# Nanobody design against CutA

The target is the divalent-cation tolerance protein CutA from a Hyphomicrobiales bacterium.

Target sequence: MESENDDIVFIYTTFADTQQARRLGAKLIREKLAGCVNIFPGMVSLYEWEGEMQTGNEAAMIIKTRRKRLEAALCRARELHPYETPALMVLPCEFTDETYAKWLISATPAGGS

Starting nanobody, numbered sequentially along the chain: QVQLQESGGGLVQAGGSLRLSCKASGITVSISAMTWYRQAPGKERELVALINSNDVEDTVDSVKGRFTISRDNVQNTVYLEMNNLKPEDTAVYYCNAGGGFAGREYWGQGTQVTVSS

The predicted pose of the binder on its target:
Amino acid sequence: MESENDDIVFIYTTFADTQQARRLGAKLIREKLAGCVNIFPGMVSLYEWEGEMQTGNEAAMIIKTRRKRLEAALCRARELHPYETPALMVLPCEFTDETYAKWLISATPAGGS
Amino acid sequence: QVQLQESGGGLVQAGGSLRLSCKASGITVSISAMTWYRQAPGKERELVALINSNDVEDTVDSVKGRFTISRDNVQNTVYLEMNNLKPEDTAVYYCNAGGGFAGREYWGQGTQVTVSS
């Protein structure tokens, strides 16, 4: 069953700046829904909108959590996100160092495991 | 066309209060992420408070308990109520709106808040 597969997963999302990212990331960590977040400033977004090429200066964030908390973390991130239509994409993690994975799982307790 | 106009700034003594307003047109504040930023001379712009489309409010630690963000959907206006003001709160305050899509944002022209000691 997939619920017994307790590997590490990433949630990728973006923000207008690192300050918005830090606010959401800190809440997820405080609520034990993420063990760590990595925030990357200076992300340039490029996309087409209404026939015009758009470019934006943003921040990207990788939220690191355990699979057993993924649904809760996604739900909370969507609730808290400053964007109306945020990018919230799950990236699988093929391998995580055992010591690091144990730490991340300990930081994201899941009841009744 | 999106336009944001801040008002309510001014000079106030420490311990005093001000209420900033951000009136929006061309965007609906009830379904947008609305954020207040401030910038003091020589410093980087910093986030102060936000309210997202789900009515979740967030206020940074340096002003928590003193500043409150809110919105009035009838007036299409967002407010920043500032109490117990301190000299370090002196800055130009800017209203920011997310246009509902990543990377799209709109800025007001700013309103000056000066807190004398």

Every structure here is computed, and every statement about binding is inferred from those models, with nothing measured.

Trial 1 is Ser53Tyr, in the binder's CDR2. Note on this change: it improves predicted affinity for the target. The serine only grazes target Glu84, whereas the tyrosine lies against the target loop at Pro82, Tyr83 and Glu84. The large ring likely covers surface that serine is too short to reach. This variant becomes the working design.

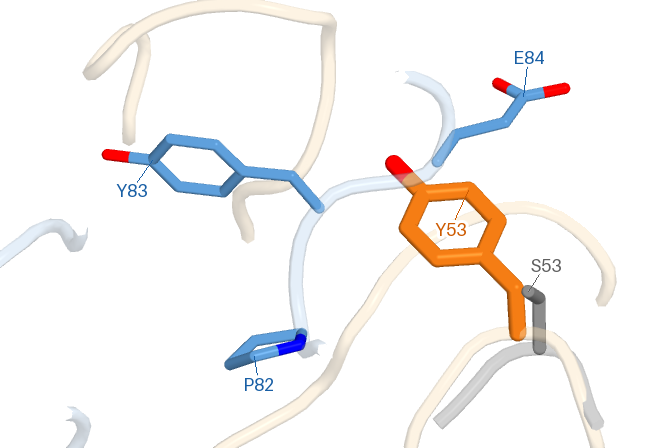
Ser53Tyr beside target Pro82, Tyr83 and Glu84, with the old side chain in gray, the new one in orange and target residues in blue. The close-ups each come from a single predicted structure, whose polar contacts are dashed; some don't hold up in repeat predictions, and the text doesn't count them.

Trial 2 is Asn54Ser + Gly100Glu, in CDR2 and CDR3. Probably, going by the models, the pair leaves the binder holding the target less tightly. Asn54 hydrogen-bonds to the backbone of target Glu79, while the shorter serine makes no lasting contact. Gly100 shares a backbone hydrogen bond with target Glu84, but the glutamate only skims Glu84 and Thr85, perhaps because like charges repel. Binder Asn52 also loses its bond to the backbone of target Leu80. Either change could be responsible, and neither is kept.

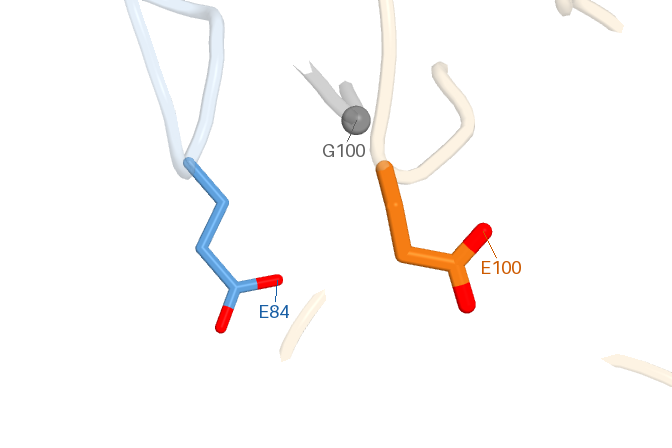
Gly100Glu beside target Glu84.

Trial 3 is Tyr53Phe. The variant is predicted to be about as able to bind as the working design. Phenylalanine still rests against target Tyr83 and Glu84, though the Pro82 contact drops away. This suggests that the ring matters more than its hydroxyl. Tyr53 stays.

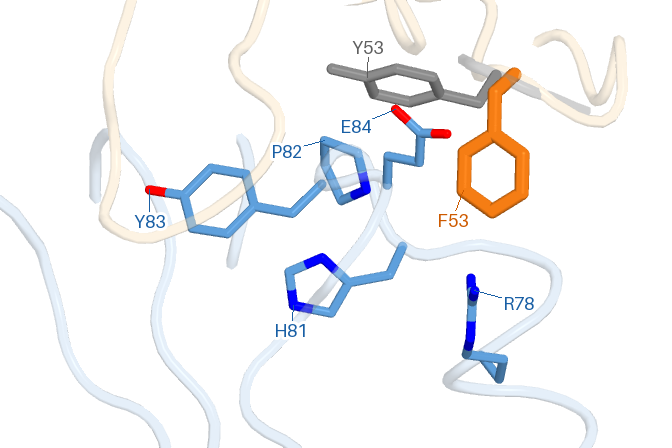
Tyr53Phe with target Arg78, His81, Pro82, Tyr83 and Glu84.

Trial 4 is Asn52Val + Gly103Glu, in CDR2 and CDR3. Note on this pair: it greatly weakens predicted affinity. Asn52 hydrogen-bonds to the backbone of target Glu79, Leu80 and His81, where a helix runs into a loop, and Gly103 lightly brushes target Glu58 and Tyr83. The variant cannot be placed reliably on the target, so its contacts are unknown. Valine has no amide for those bonds, and glutamate may bring negative charge near target Glu58, so either could contribute. Both are dropped.

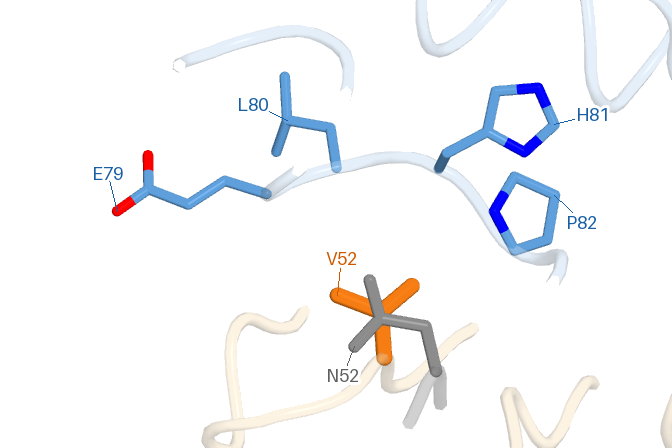
Asn52Val with target Glu79, Leu80, His81 and Pro82.

Trial 5 is Ala33Ile, in CDR1. Probably, the computation says, this leaves the binder binding far less tightly. The alanine methyl sits against target Pro82, and with isoleucine no dependable bound arrangement emerges. The likely reason is a space too tight for a larger side chain. Ala33 stays.

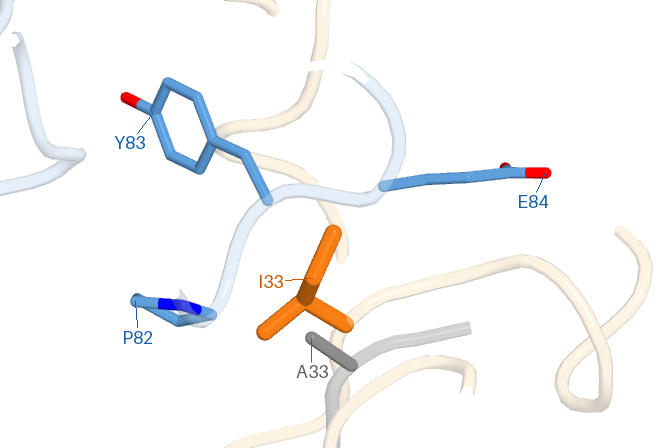
Ala33Ile with target Pro82, Tyr83 and Glu84.

Trial 6 is Gly100Lys + Ala102Gly, both in CDR3. The variant is expected to be better able to bind the target. Lys100 keeps the glycine's backbone bond to target Glu84, extends the pairing to Thr85 and leans against Glu84, whose negative charge may suit it. Ala102 rests on target Tyr47, whereas Gly102 hydrogen-bonds to that residue through its backbone, possibly helped by added flexibility. The gain cannot be divided between the changes, and both enter the working design.

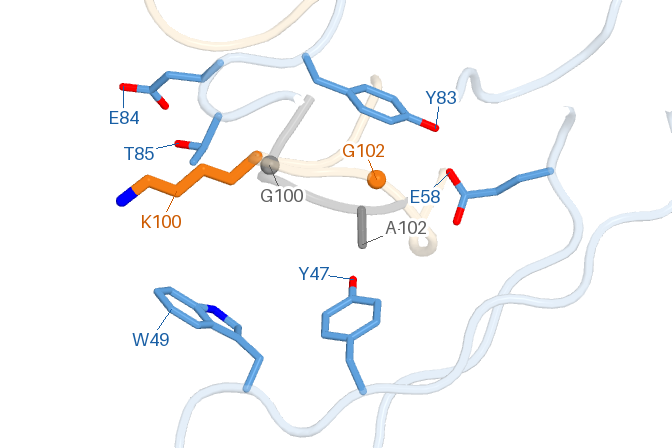
Gly100Lys + Ala102Gly with target Tyr47, Trp49, Glu58, Tyr83, Glu84 and Thr85.

Trial 7 is Ala33Lys. Note on this change: it sharply weakens predicted affinity. In place of the alanine's fit against target Pro82, the modelling again gives no trustworthy complex. A flexible, charged residue fares as poorly as a branched, nonpolar one, which points to size as the shared problem. The working design keeps alanine.

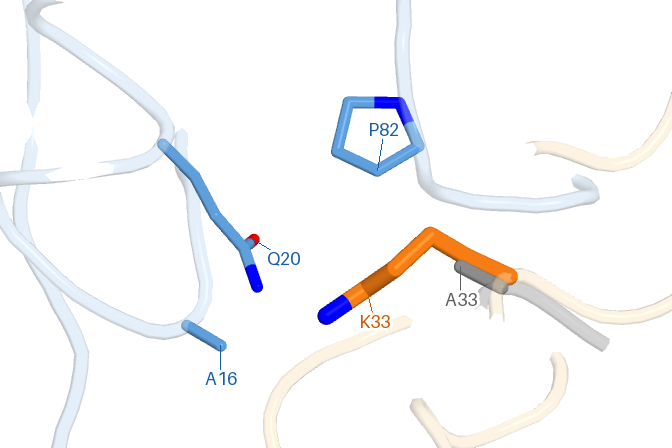
Ala33Lys with target Ala16, Gln20 and Pro82.

Trial 8 is Phe101Leu + Arg104Tyr, both in CDR3. Probably, as modelled, the pair leaves the binder gripping the target less tightly. Phe101 contacts target Trp49 and Thr85, and leucine retains only Thr85. Arg104 has glancing contact with target Tyr47 and Gln54, and tyrosine only with Tyr47. Both positions touch less of the target and a positive charge is removed, but the contacts do not show which difference matters. Neither change is kept.

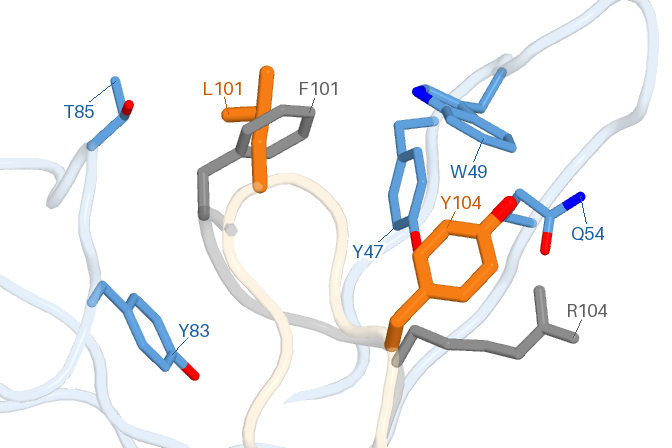
Phe101Leu + Arg104Tyr with target Tyr47, Trp49, Gln54, Tyr83 and Thr85.

Trial 9 is Ile31Arg + Phe101Arg, in CDR1 and CDR3. The variant is predicted to leave the nanobody better able to bind. Ile31 hardly reaches target Glu84, while Arg31 forms a salt bridge with it. Arg101 keeps the phenylalanine's contact with target Thr85 and trades Trp49 for Tyr47, so touching Trp49 from here appears dispensable. The salt bridge is a plausible source of the gain, as is arginine lying along an aromatic ring, but neither change is tested alone. Both join the working design.

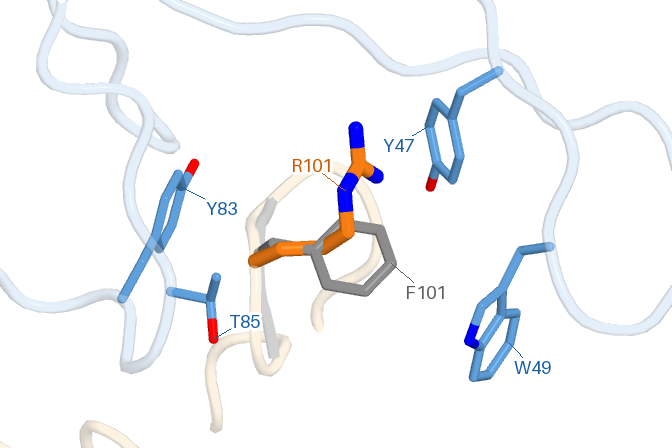
Phe101Arg with target Tyr47, Trp49, Tyr83 and Thr85.

Trial 10 is Val29Ser, in CDR1. Note on this change: it leaves predicted affinity about as it is. Neither residue makes a persistent contact with the target, which likely explains why the switch from nonpolar to polar matters so little. Val29 stays.

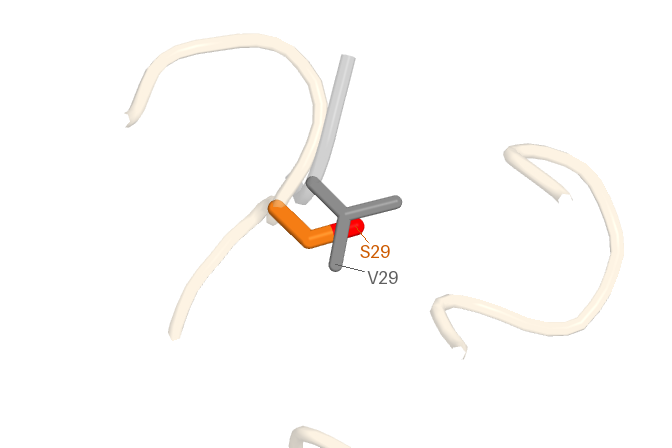
Val29Ser, with no target residue near enough to draw.

Trial 11 is Gly99Asn, in CDR3. Probably, by the prediction, the binder holds on about as tightly as before. Glycine grazes target Tyr83, whereas asparagine hydrogen-bonds to target Tyr47. Binder Asn52 also gains contact with target His81 and Pro82, and binder Lys100 with target Trp49. The contacts do not explain why no benefit follows. The working design keeps Gly99.

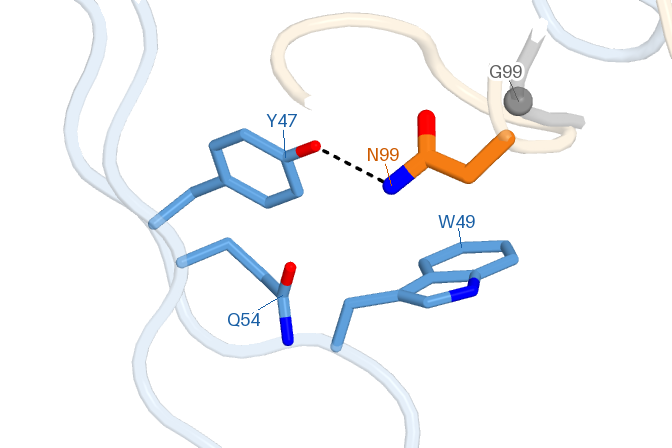
Gly99Asn with target Tyr47, Trp49 and Gln54.

Trial 12 is Asn52Asp + Gly103Leu. The variant is expected to be far less able to bind. In the working design, Asn52 bonds to the backbone of target Glu79, Leu80 and His81, and Gly103 lies just within reach of target Ser45, Tyr47, Glu58 and Tyr83. After the changes, the binder's placement is too uncertain to read. Aspartate resembles asparagine in shape but cannot donate hydrogen bonds to backbone carbonyls, and leucine may disturb CDR3. As in trial 4, these positions change together, so the cause stays unresolved. The pair is discarded.

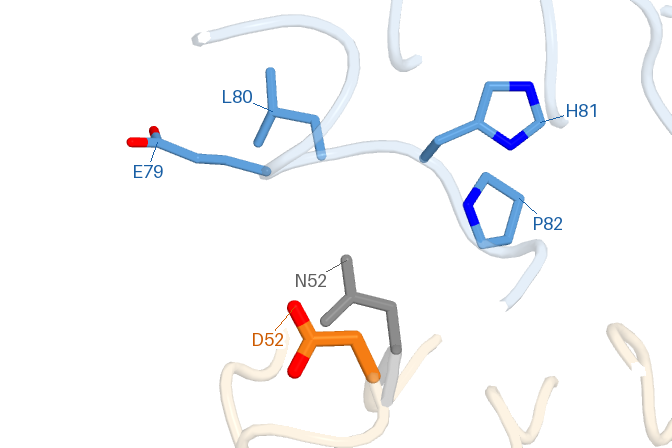
Asn52Asp with target Glu79, Leu80, His81 and Pro82.

Trial 13 is Gly102His + Gly103Arg. Note on this pair: it weakens computed affinity. Both glycines make only light contact around target Tyr47, Glu58 and Tyr83. His102 settles against target Tyr47 and Trp49 and bonds to Tyr47 through its backbone, while Arg103 merely brushes that tyrosine. Meanwhile binder Lys100 loses its backbone pairing with target Glu84 and Thr85, and binder Glu105 ends up near the like-charged target Asp17. These costs seem to outweigh the new aromatic contacts. Both glycines stay.

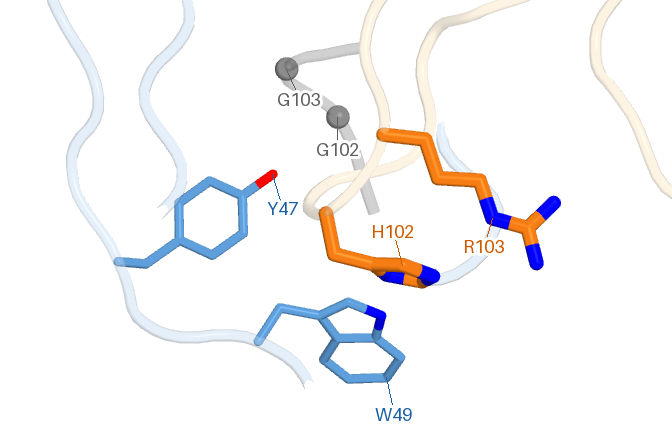
Gly102His + Gly103Arg with target Tyr47 and Trp49, the old binder superimposed on the new pose.

Trial 14 is Arg101His + Gly103Leu. Probably, on the modelled evidence, this leaves the binder binding less tightly. His101 keeps the arginine's contact with target Thr85 but not Tyr47. Leu103 presses against target Tyr47 and Trp49, in place of the glycine's faint contacts. Elsewhere, binder Lys100 loses its backbone bond to target Glu84, and binder Asp58 its salt bridge to target Lys27. The new local fit may come at the price of shifting the wider interface. Neither change is carried forward.

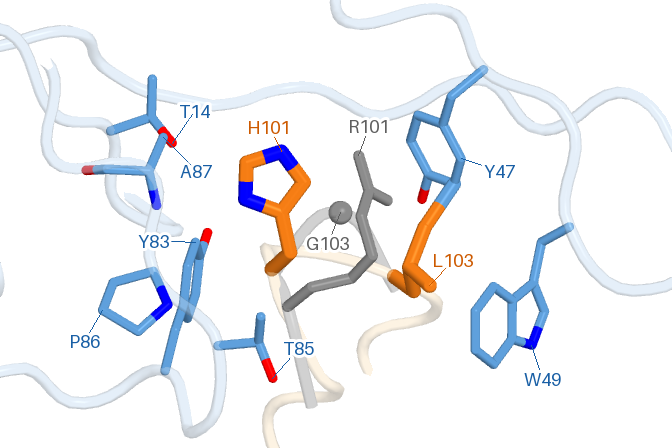
Arg101His + Gly103Leu with target Thr14, Tyr47, Trp49, Tyr83, Thr85, Pro86 and Ala87.

Trial 15 is Thr59His + Gly99Ile, in CDR2 and CDR3. The variant is predicted to be less able to bind. Position 59 keeps its backbone hydrogen bond to target Arg23. Position 99 gives up its slight touch on target Tyr83 and finds no stable replacement. These small differences do not account for the result. The working design is unchanged.

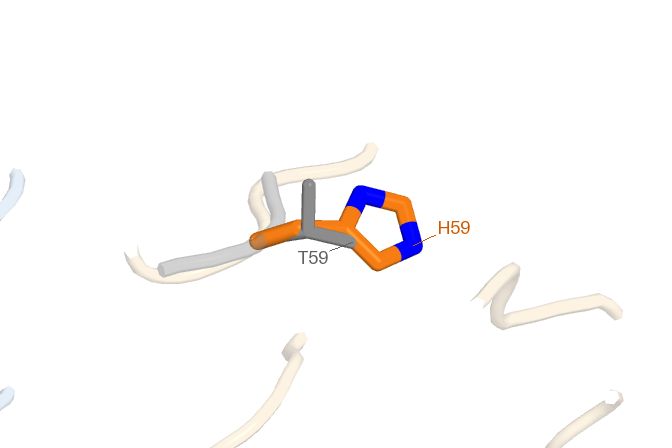
Thr59His, with no target residue close enough to show.

Trial 16 is Gly103Arg. Note on this change: it weakens predicted affinity. Of the glycine's light contacts with target Ser45, Tyr47, Glu58 and Tyr83, arginine retains only Tyr47. Binder Lys100 loses its backbone pairing with target Glu84 and Thr85, as in trial 13, so Gly103Arg is enough to cause that loss. Glycine likely permits a CDR3 shape that keeps the backbones aligned, and it stays.

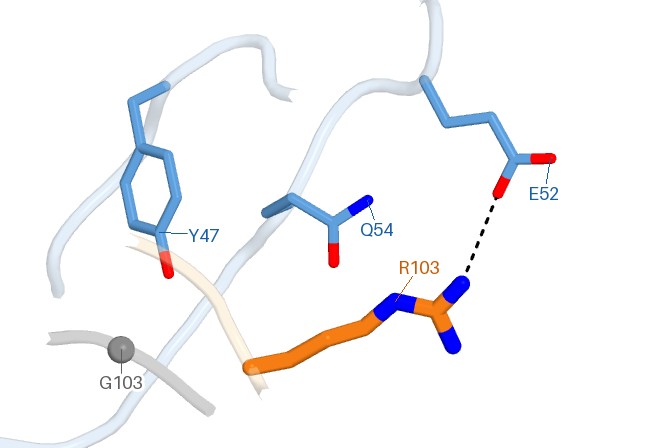
Gly103Arg with target Tyr47, Glu52 and Gln54, the old binder superimposed on the new pose.

The best design overall is the one from trial 9, carrying Ile31Arg + Ser53Tyr + Gly100Lys + Phe101Arg + Ala102Gly. It is predicted to bind far better than the starting nanobody, with moderate confidence in the modelled interface.

Final sequence: QVQLQESGGGLVQAGGSLRLSCKASGITVSRSAMTWYRQAPGKERELVALINYNDVEDTVDSVKGRFTISRDNVQNTVYLEMNNLKPEDTAVYYCNAGGKRGGREYWGQGTQVTVSS

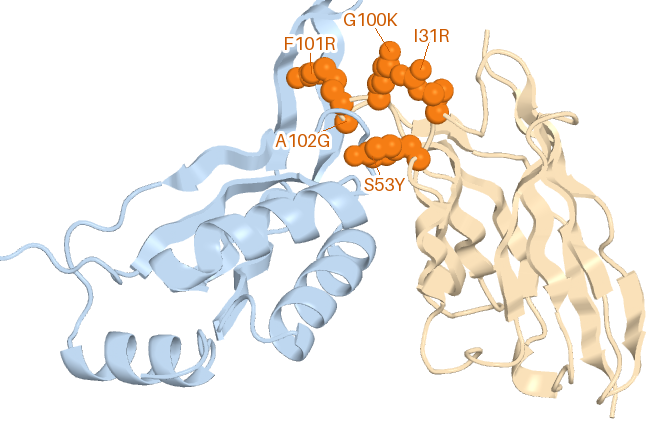
The whole final complex, with the target in pale blue, the binder in pale orange and the side chains that differ from the start as orange spheres.

The predictions favor a binder built around the target stretch from Glu79 to Thr85. Single changes support a small residue at binder position 33, facing target Pro82, and an aromatic ring at 53. Paired changes suggest keeping binder Asn52 and Asn54 to bond with the target backbone. They also favor positive residues near target Glu84 and Thr85: Arg31 for a salt bridge, Lys100 with its backbone pairing, and Arg101 against target Tyr47 and Thr85, followed by glycines at 102 and 103.

A second patch is largely untested. There, binder Tyr37, Arg45, Leu47 and Leu50 meet the target around Asp17, Gln19 and Gln20, and the acidic binder Asp58 pairs with target Arg23 and Lys27.

The models argue most clearly against bulk at position 33 and arginine at 103. From paired changes only, they also argue against replacing Asn52, putting glutamate at 100, or putting glutamate or leucine at 103. Extra contact with target Tyr47 and Trp49 is not favored when it comes with the loss of CDR3's backbone hydrogen bonds.